Researcher: The target is a DUF3892 domain-containing protein: MVAEYWISHIKRKQGEITQVNAFLNTVEGLKNPNIFDKKEIINSIDNNEDKWYTCVLQKQNSGKRLWEKGSKLHVIKRNNQEYIRTNPDLTKKDNLDRLPSIDKTTEHTFQRN

The starting design is an 88-residue minibinder: SLEERYKAELDKMTSEGLFSIVLYFVVRSEAQNKYYQKKYIESRKEARKEAKGKSRREADRIYDRYYKKMLKEVALELLLEDYKRKNQ

A model of the two together, with the target as the first chain:
């Protein structure tokens, strides 16, 4: 079965995205957050045909905070290396490079209503 | 015992709470992150085996069960390791 993941946060090392936090999208909503290495994301896309998207936390009129599906990830190959990218519009909040850091949201992410 | 007390507390927690514990350690230690990733990969492989031929809803429930079981195991190990480190 093809899985669908939604990336909420990123971690950089020397300017490169090395890890992400992502949820598994299920019929009951987003579940099972996990920290994935870049290699695991690439393997998931290339070998399992899994789908990966960014997501952005949005505040609804009711005051509820809900994740909104963002841009799709693609694997790009150059010089025997593989990279992950979303669409090139760098101004969108849902661009992979614009996502918040894993380190900065640890306390915020796990705060319950 | 300490281990039994930790197990009892972890058994009461949601997956979100368990992940919060694991996340605290893995963002601060590359070695612990590698340990966690290994356990996650192993758990996912077993879950995929059990979910084979199941409906989407059944497969999702199987993934949730394995994920939570894996998080309890990892959180327990990380908490025990942390306690031993702080008491030496």
């Amino acid at each position: 079965m093809v899985a669908e993941y939604w990336i909420s946060h990123i971690k950089r090392k020397q300017g490169e995205i090395t890890q992400v936090n992502a949820f598994l999208n299920t019929v009951e909503g987003l579940k099972n957050p996990n920290i994935f290495d870049k290699k695991e994301i690439i393997n998931s896309i290339d070998n399992n045909e899994d789908k990966w998207y960014t997501c952005v936390l949005q505040k609804q009129n009711s005051g509820k905070r809900l994740w909104e599906k963002g841009s799709k990830l693609h694997v790009i190959k150059r010089n025997n290396q593989e990279y992950i990218r979303t669409n090139p519009d760098l101004t969108k909040k849902d661009n992979l490079d614009r996502l918040p850091s894993i380190d900065k949201t640890t306390e915020h992410t796990f705060q319950r209503n | 015992s300490l281990e039994e007390r930790y197990k009892a507390e972890l058994d009461k927690m949601t997956s979100e709470g368990l992940f919060s514990i694991v996340l605290y350690f893995v963002v601060r230690s590359e070695a612990q992150n590698k340990y966690y990733q290994k356990k996650y990969i192993e758990s996912r492989k077993e879950a995929r085996k059990e979910a084979k031929g199941k409906s989407r809803r059944e497969a999702d429930r199987i993934y949730d069960r394995y994920y939570k079981k894996m998080l309890k195991e990892v959180a327990l190990e990380l908490l025990l390791e942390d306690y031993k480190r702080k008491n030496q």

Where do they meet?

Modeller: The binder's second, third and fourth helices cover the target's strand residues Asn34 to Phe36, loop residues including Met1, Thr26 to Glu28, Asn32, Pro33 and Phe110, and Glu40 on a helix. None of these binders has been made or tested, so structures and binding effects alike are predictions.

Researcher: Binder Leu23, on helix 2, rests against target Ile35, while Arg44, on helix 3, grazes target Tyr5 and Leu24. Is binding predicted to improve with glutamate in place of Leu23 and methionine in place of Arg44?

Modeller: No, it is far worse, with no reliable pose. A charge beside the target's hydrophobic Ile35 is plausibly costly, but either replacement could be responsible.

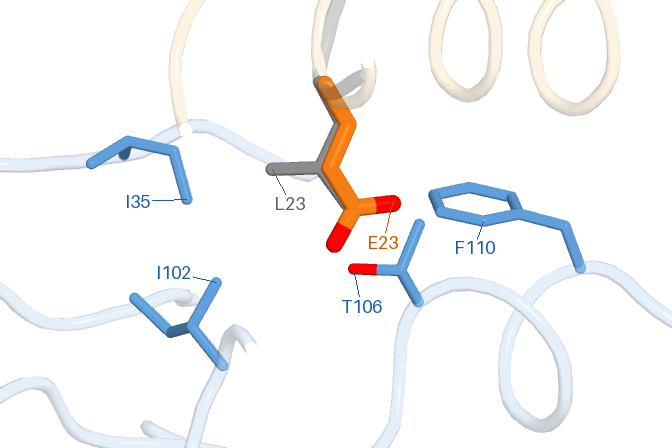
Glutamate in place of Leu23, overlaid on the earlier pose, with the old side chain gray, the new one orange, and target Ile35, Ile102, Thr106 and Phe110 blue. Throughout, dashed lines are the polar contacts of just the one model drawn; the text counts only contacts that most of the models share.

Researcher: On helix 4, Asp60 lies against target Thr26 and hydrogen-bonds to the backbone of target Val27. Would serine in its place be a gain or a loss?

Modeller: A predicted loss. The pose is uncertain, but serine may be too short to reach that loop.

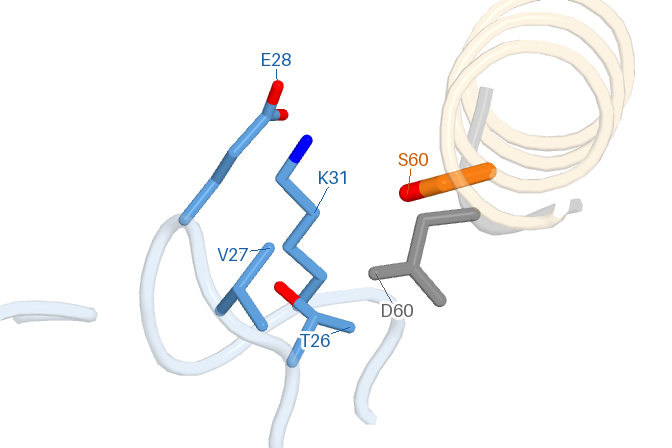
Serine in place of Asp60, with target Thr26, Val27, Glu28 and Lys31.

Researcher: Arg56, on the same helix, contacts target Met1 and Val27 and hydrogen-bonds to the backbone of target Asn25. Is glutamate in its place better, worse or a tie?

Modeller: Worse, by prediction, with no settled pose. Glutamate probably lacks the reach, and it cannot donate hydrogen bonds as arginine does.

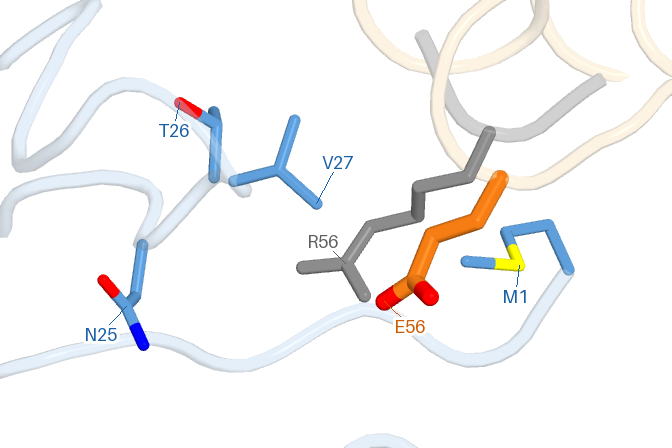
Glutamate in place of Arg56, with target Met1, Asn25, Thr26 and Val27.

Researcher: Tyr67, also on helix 4, sits against target Asn32 and Pro33 and hydrogen-bonds to the proline's backbone. Does leucine in its place improve binding?

Modeller: No, predicted binding is far worse, and the mutant cannot be placed confidently. Leucine has neither ring nor hydroxyl, and both may matter here.

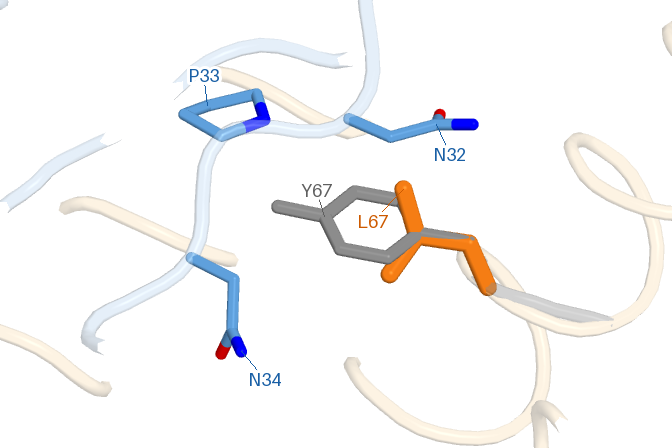
Leucine in place of Tyr67, overlaid on the earlier pose, with target Asn32, Pro33 and Asn34.

Researcher: Would histidine in place of Tyr67, facing those same residues, be a gain or a loss?

Modeller: A computed loss, milder than with leucine. The contacts are uncertain, but a smaller polar ring may do part of tyrosine's job.

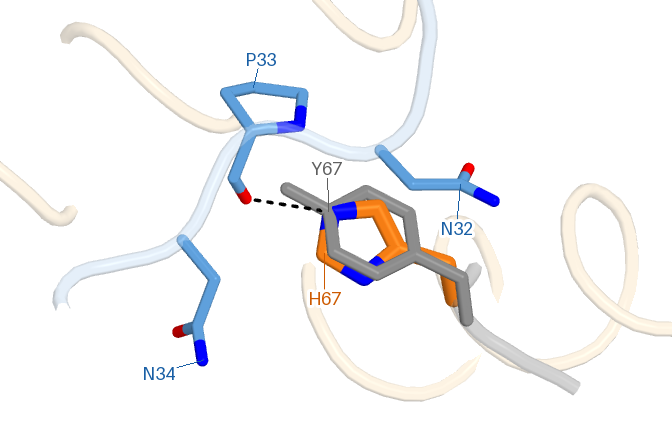
Histidine in place of Tyr67, with target Asn32, Pro33 and Asn34.

Researcher: Ser20, on helix 2, makes no consistent target contact. How does phenylalanine in its place rate: better, worse or a tie?

Modeller: A predicted tie, so serine stays. The ring only brushes target Glu107 and Phe110, probably burying too little surface to help.

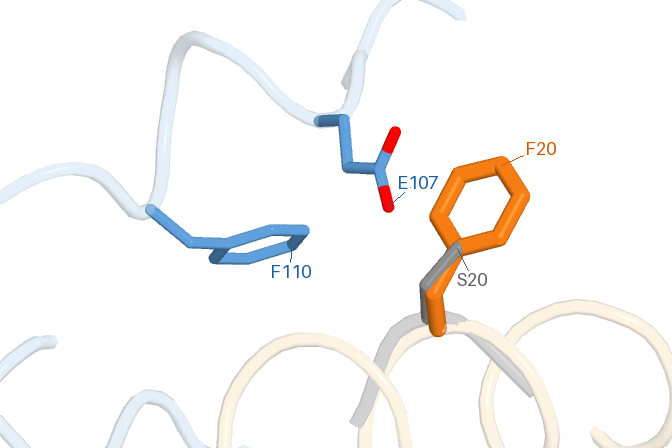
Phenylalanine in place of Ser20, with target Glu107 and Phe110.

Researcher: Gln37, on helix 3, lightly touches target Gln19, Ile35, Asp37 and Glu40. Does the binder do better with methionine in place of Gln37 and lysine in place of Ser20?

Modeller: No, it is predicted to do worse, with an unclear pose. Methionine may suit those mostly polar neighbours poorly, though the lysine could also be at fault.

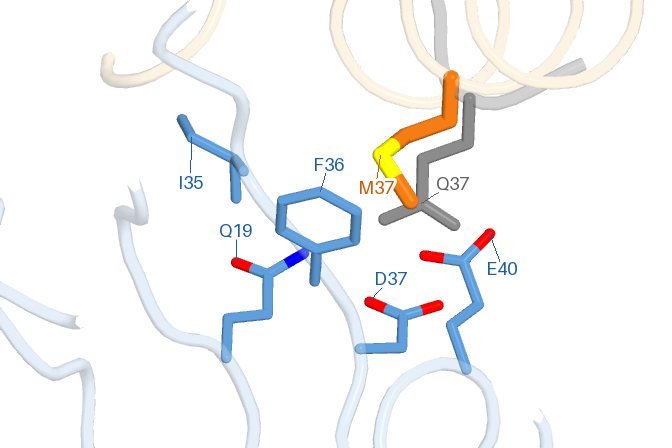
Methionine in place of Gln37, with target Gln19, Ile35, Phe36, Asp37 and Glu40.

Researcher: Tyr63, on helix 4, just reaches target Asn32. Would glutamine in its place be a gain or a loss?

Modeller: A large predicted gain, and this mutant becomes the working design. Gln63 hydrogen-bonds to target Asn32, and binder Arg56 gains a hydrogen bond to the backbone of target Val2. A flexible amide probably meets the asparagine more easily than a bulky ring does.

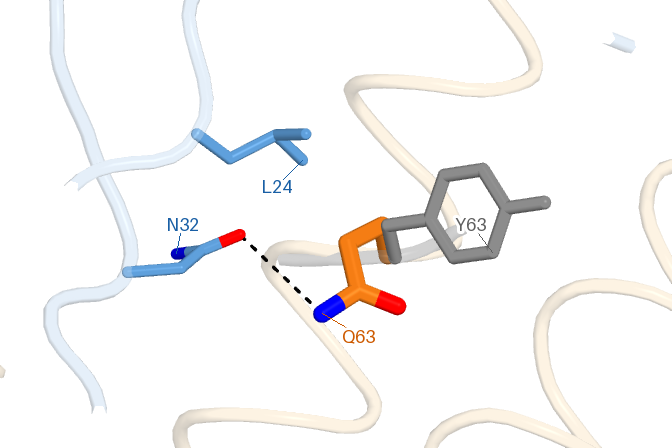
Glutamine in place of Tyr63, with target Leu24 and Asn32.

Researcher: Tyr40, on helix 3, leans on target Asn34 and Phe36. Against the working design, is phenylalanine in its place better, worse or a tie?

Modeller: Far worse, as modelled. The ring keeps both contacts and binder Phe19 gains one with target Ile35, but binder Arg56 loses its bond to target Val2. The hydroxyl seems to matter, though the local contacts do not explain why.

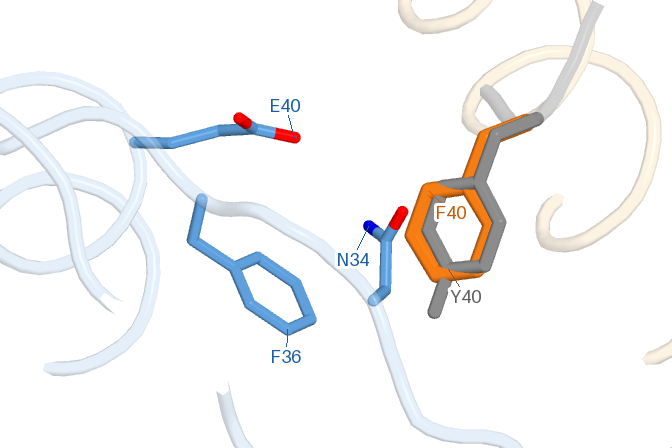
Phenylalanine in place of Tyr40, with target Asn34, Phe36 and Glu40.

Researcher: Binder Leu23 now nestles against target Ile35 and Thr105. Does serine in its place strengthen binding?

Modeller: No, expected binding is far weaker, with no dependable pose. This suggests a need for hydrophobic bulk, which also fits the earlier mutant with glutamate here.

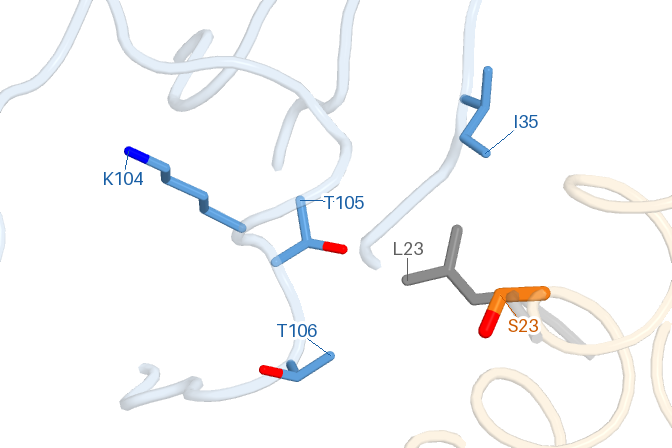
Serine in place of Leu23, with target Ile35, Lys104, Thr105 and Thr106.

Researcher: Binder Tyr67 still holds target Asn32 and Pro33. Would glutamate in its place be a gain or a loss?

Modeller: A large predicted loss, leaving the pose in doubt. A carboxylate cannot donate a hydrogen bond to the proline's carbonyl and probably covers its ring poorly.

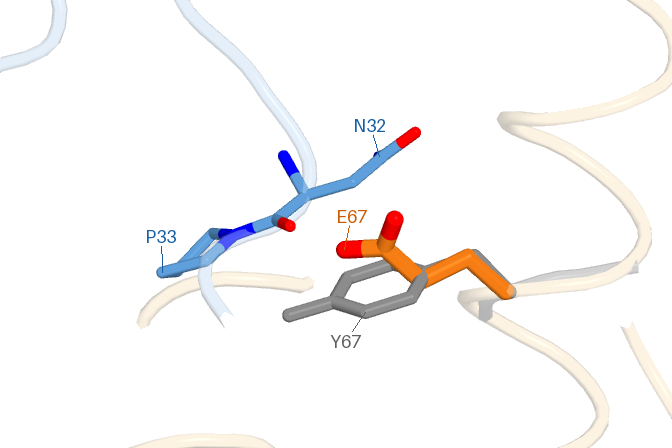
Glutamate in place of Tyr67, overlaid on the earlier pose, with target Asn32 and Pro33.

Researcher: Ile41, on helix 3, now only skims target Glu40. Call lysine in its place: better, worse or a tie?

Modeller: Better, by prediction, so Lys41 joins Gln63 in the working design. It forms a salt bridge with target Glu40, and that charge pairing is the likely benefit.

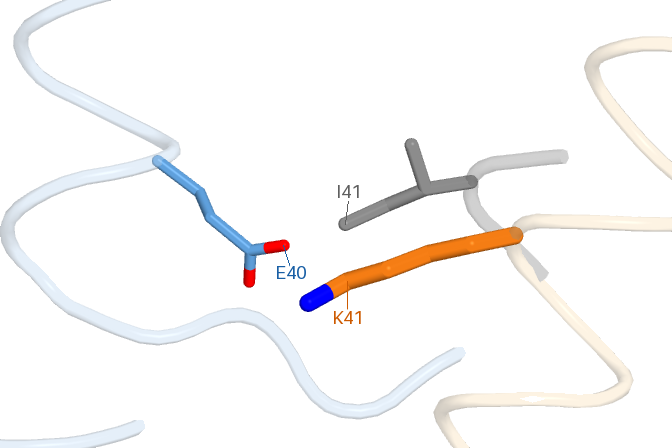
Lysine in place of Ile41, with target Glu40.

Researcher: Binder Gln37 now hydrogen-bonds to the backbone of target Ile35. Arg57, on helix 4, contacts target Val27 and forms a salt bridge with target Glu28. Does binding improve with leucine in place of Gln37 and lysine in place of Arg57?

Modeller: No, it is computed to be far worse, with no trustworthy pose. Leucine's side chain cannot hydrogen-bond, but this mutant alone cannot separate the two effects.

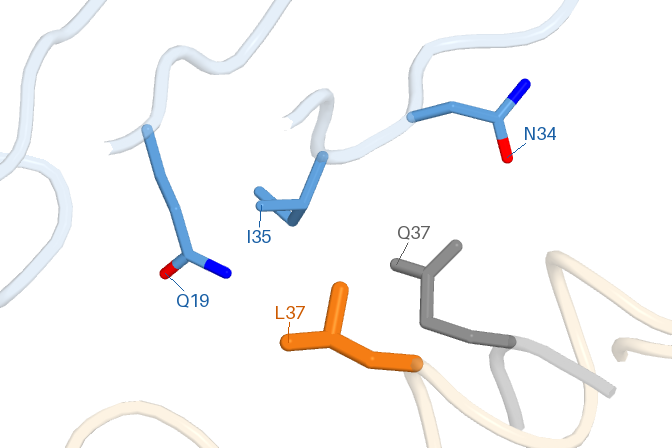
Leucine in place of Gln37, with target Gln19, Asn34 and Ile35.

Researcher: Would lysine in place of Arg57 alone be a gain or a loss?

Modeller: A predicted loss. Lys57 only grazes target Val27, and both it and binder Arg61 lose the salt bridge to target Glu28, although binder Arg48 gains one with target Asp50. Charge alone seems insufficient here. The double mutant fares worse still, suggesting that Leu37 adds its own cost.

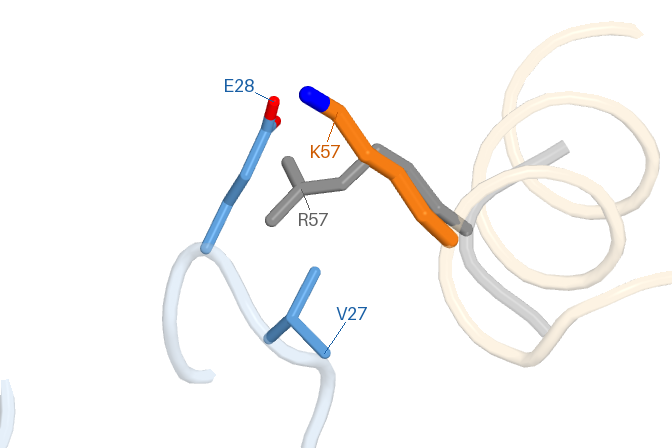
Lysine in place of Arg57, with target Val27 and Glu28.

Researcher: Ser55, in a binder loop, brushes target Met1, and Tyr67 keeps its contacts with target Asn32 and Pro33. Is glycine in place of Ser55 with leucine in place of Tyr67 better, worse or a tie?

Modeller: Far worse in the predictions, with the pose unresolved. Leu67 alone is very costly in the starting design, so it could explain this without any effect from glycine.

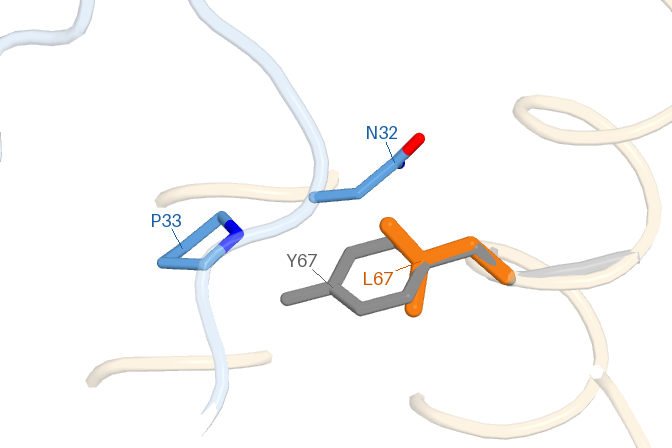
Leucine in place of Tyr67, overlaid on the earlier pose, with target Asn32 and Pro33.

Researcher: Phe19, on helix 2, lies against target Pro33 and Asn34. Asp64, on helix 4, touches target Lys31, forms a salt bridge with it and hydrogen-bonds to target Asn32. Does binding improve with tyrosine in place of Phe19 and serine in place of Asp64?

Modeller: Yes, predicted binding is better, and both enter the working design. Tyr19 keeps its packing and adds a hydrogen bond to target Asn21, while Ser64 keeps the bond to target Asn32 but loses Lys31. Elsewhere, binder Val27 gains contact with target Ile102, binder Arg44 loses a hydrogen bond to target Tyr5, and binder Arg56 and Arg57 stop packing against target Val27. Tyrosine's hydroxyl may help, but neither replacement can be credited alone.

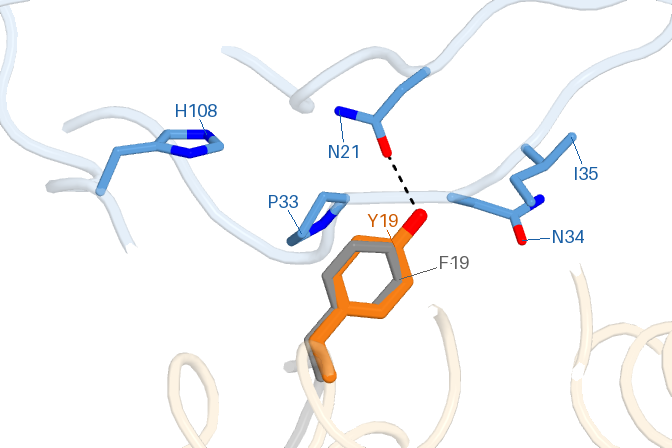
Tyrosine in place of Phe19, with target Asn21, Pro33, Asn34, Ile35 and His108.

Researcher: Which design is best overall?

Modeller: The one carrying Tyr19, Lys41, Gln63 and Ser64, which has a confidently modelled interface and is predicted to bind far better than the start: SLEERYKAELDKMTSEGLYSIVLYFVVRSEAQNKYYQKKYKESRKEARKEAKGKSRREADRIQSRYYKKMLKEVALELLLEDYKRKNQ

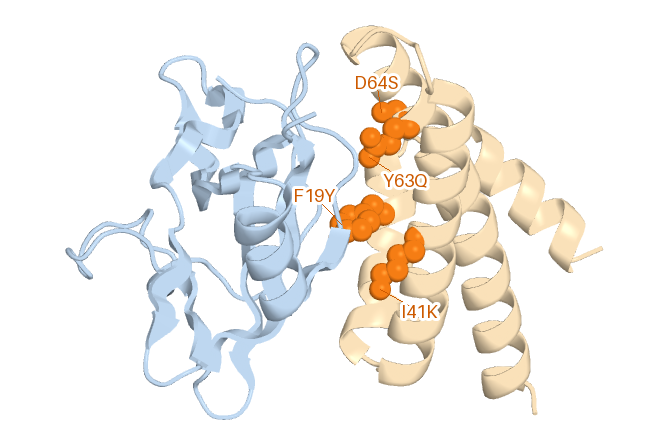
The final complex, with the target pale blue, the binder pale orange and side chains that differ from the start as orange spheres.

Researcher: What does this target want from a binder?

Modeller: The predictions favor packing combined with hydrogen bonds along target Asn32 to Ile35. On the binder, that means tyrosines at 40 and 67, hydrophobic leucine at 23, and glutamine at 63 and probably 37. Binder Tyr19 and Ser64 are favored as a pair. Around that core, they favor lysine at 41 opposite target Glu40, with arginines at 56 and 57 and aspartate at 60 facing the target's N-terminus and its Thr26 to Glu28 loop.

They argue against a small polar residue at 23, leucine, histidine or glutamate at 67, charge reversal at 56 and serine at 60. Even conservative replacements, phenylalanine at 40 or lysine at 57, are predicted to weaken binding.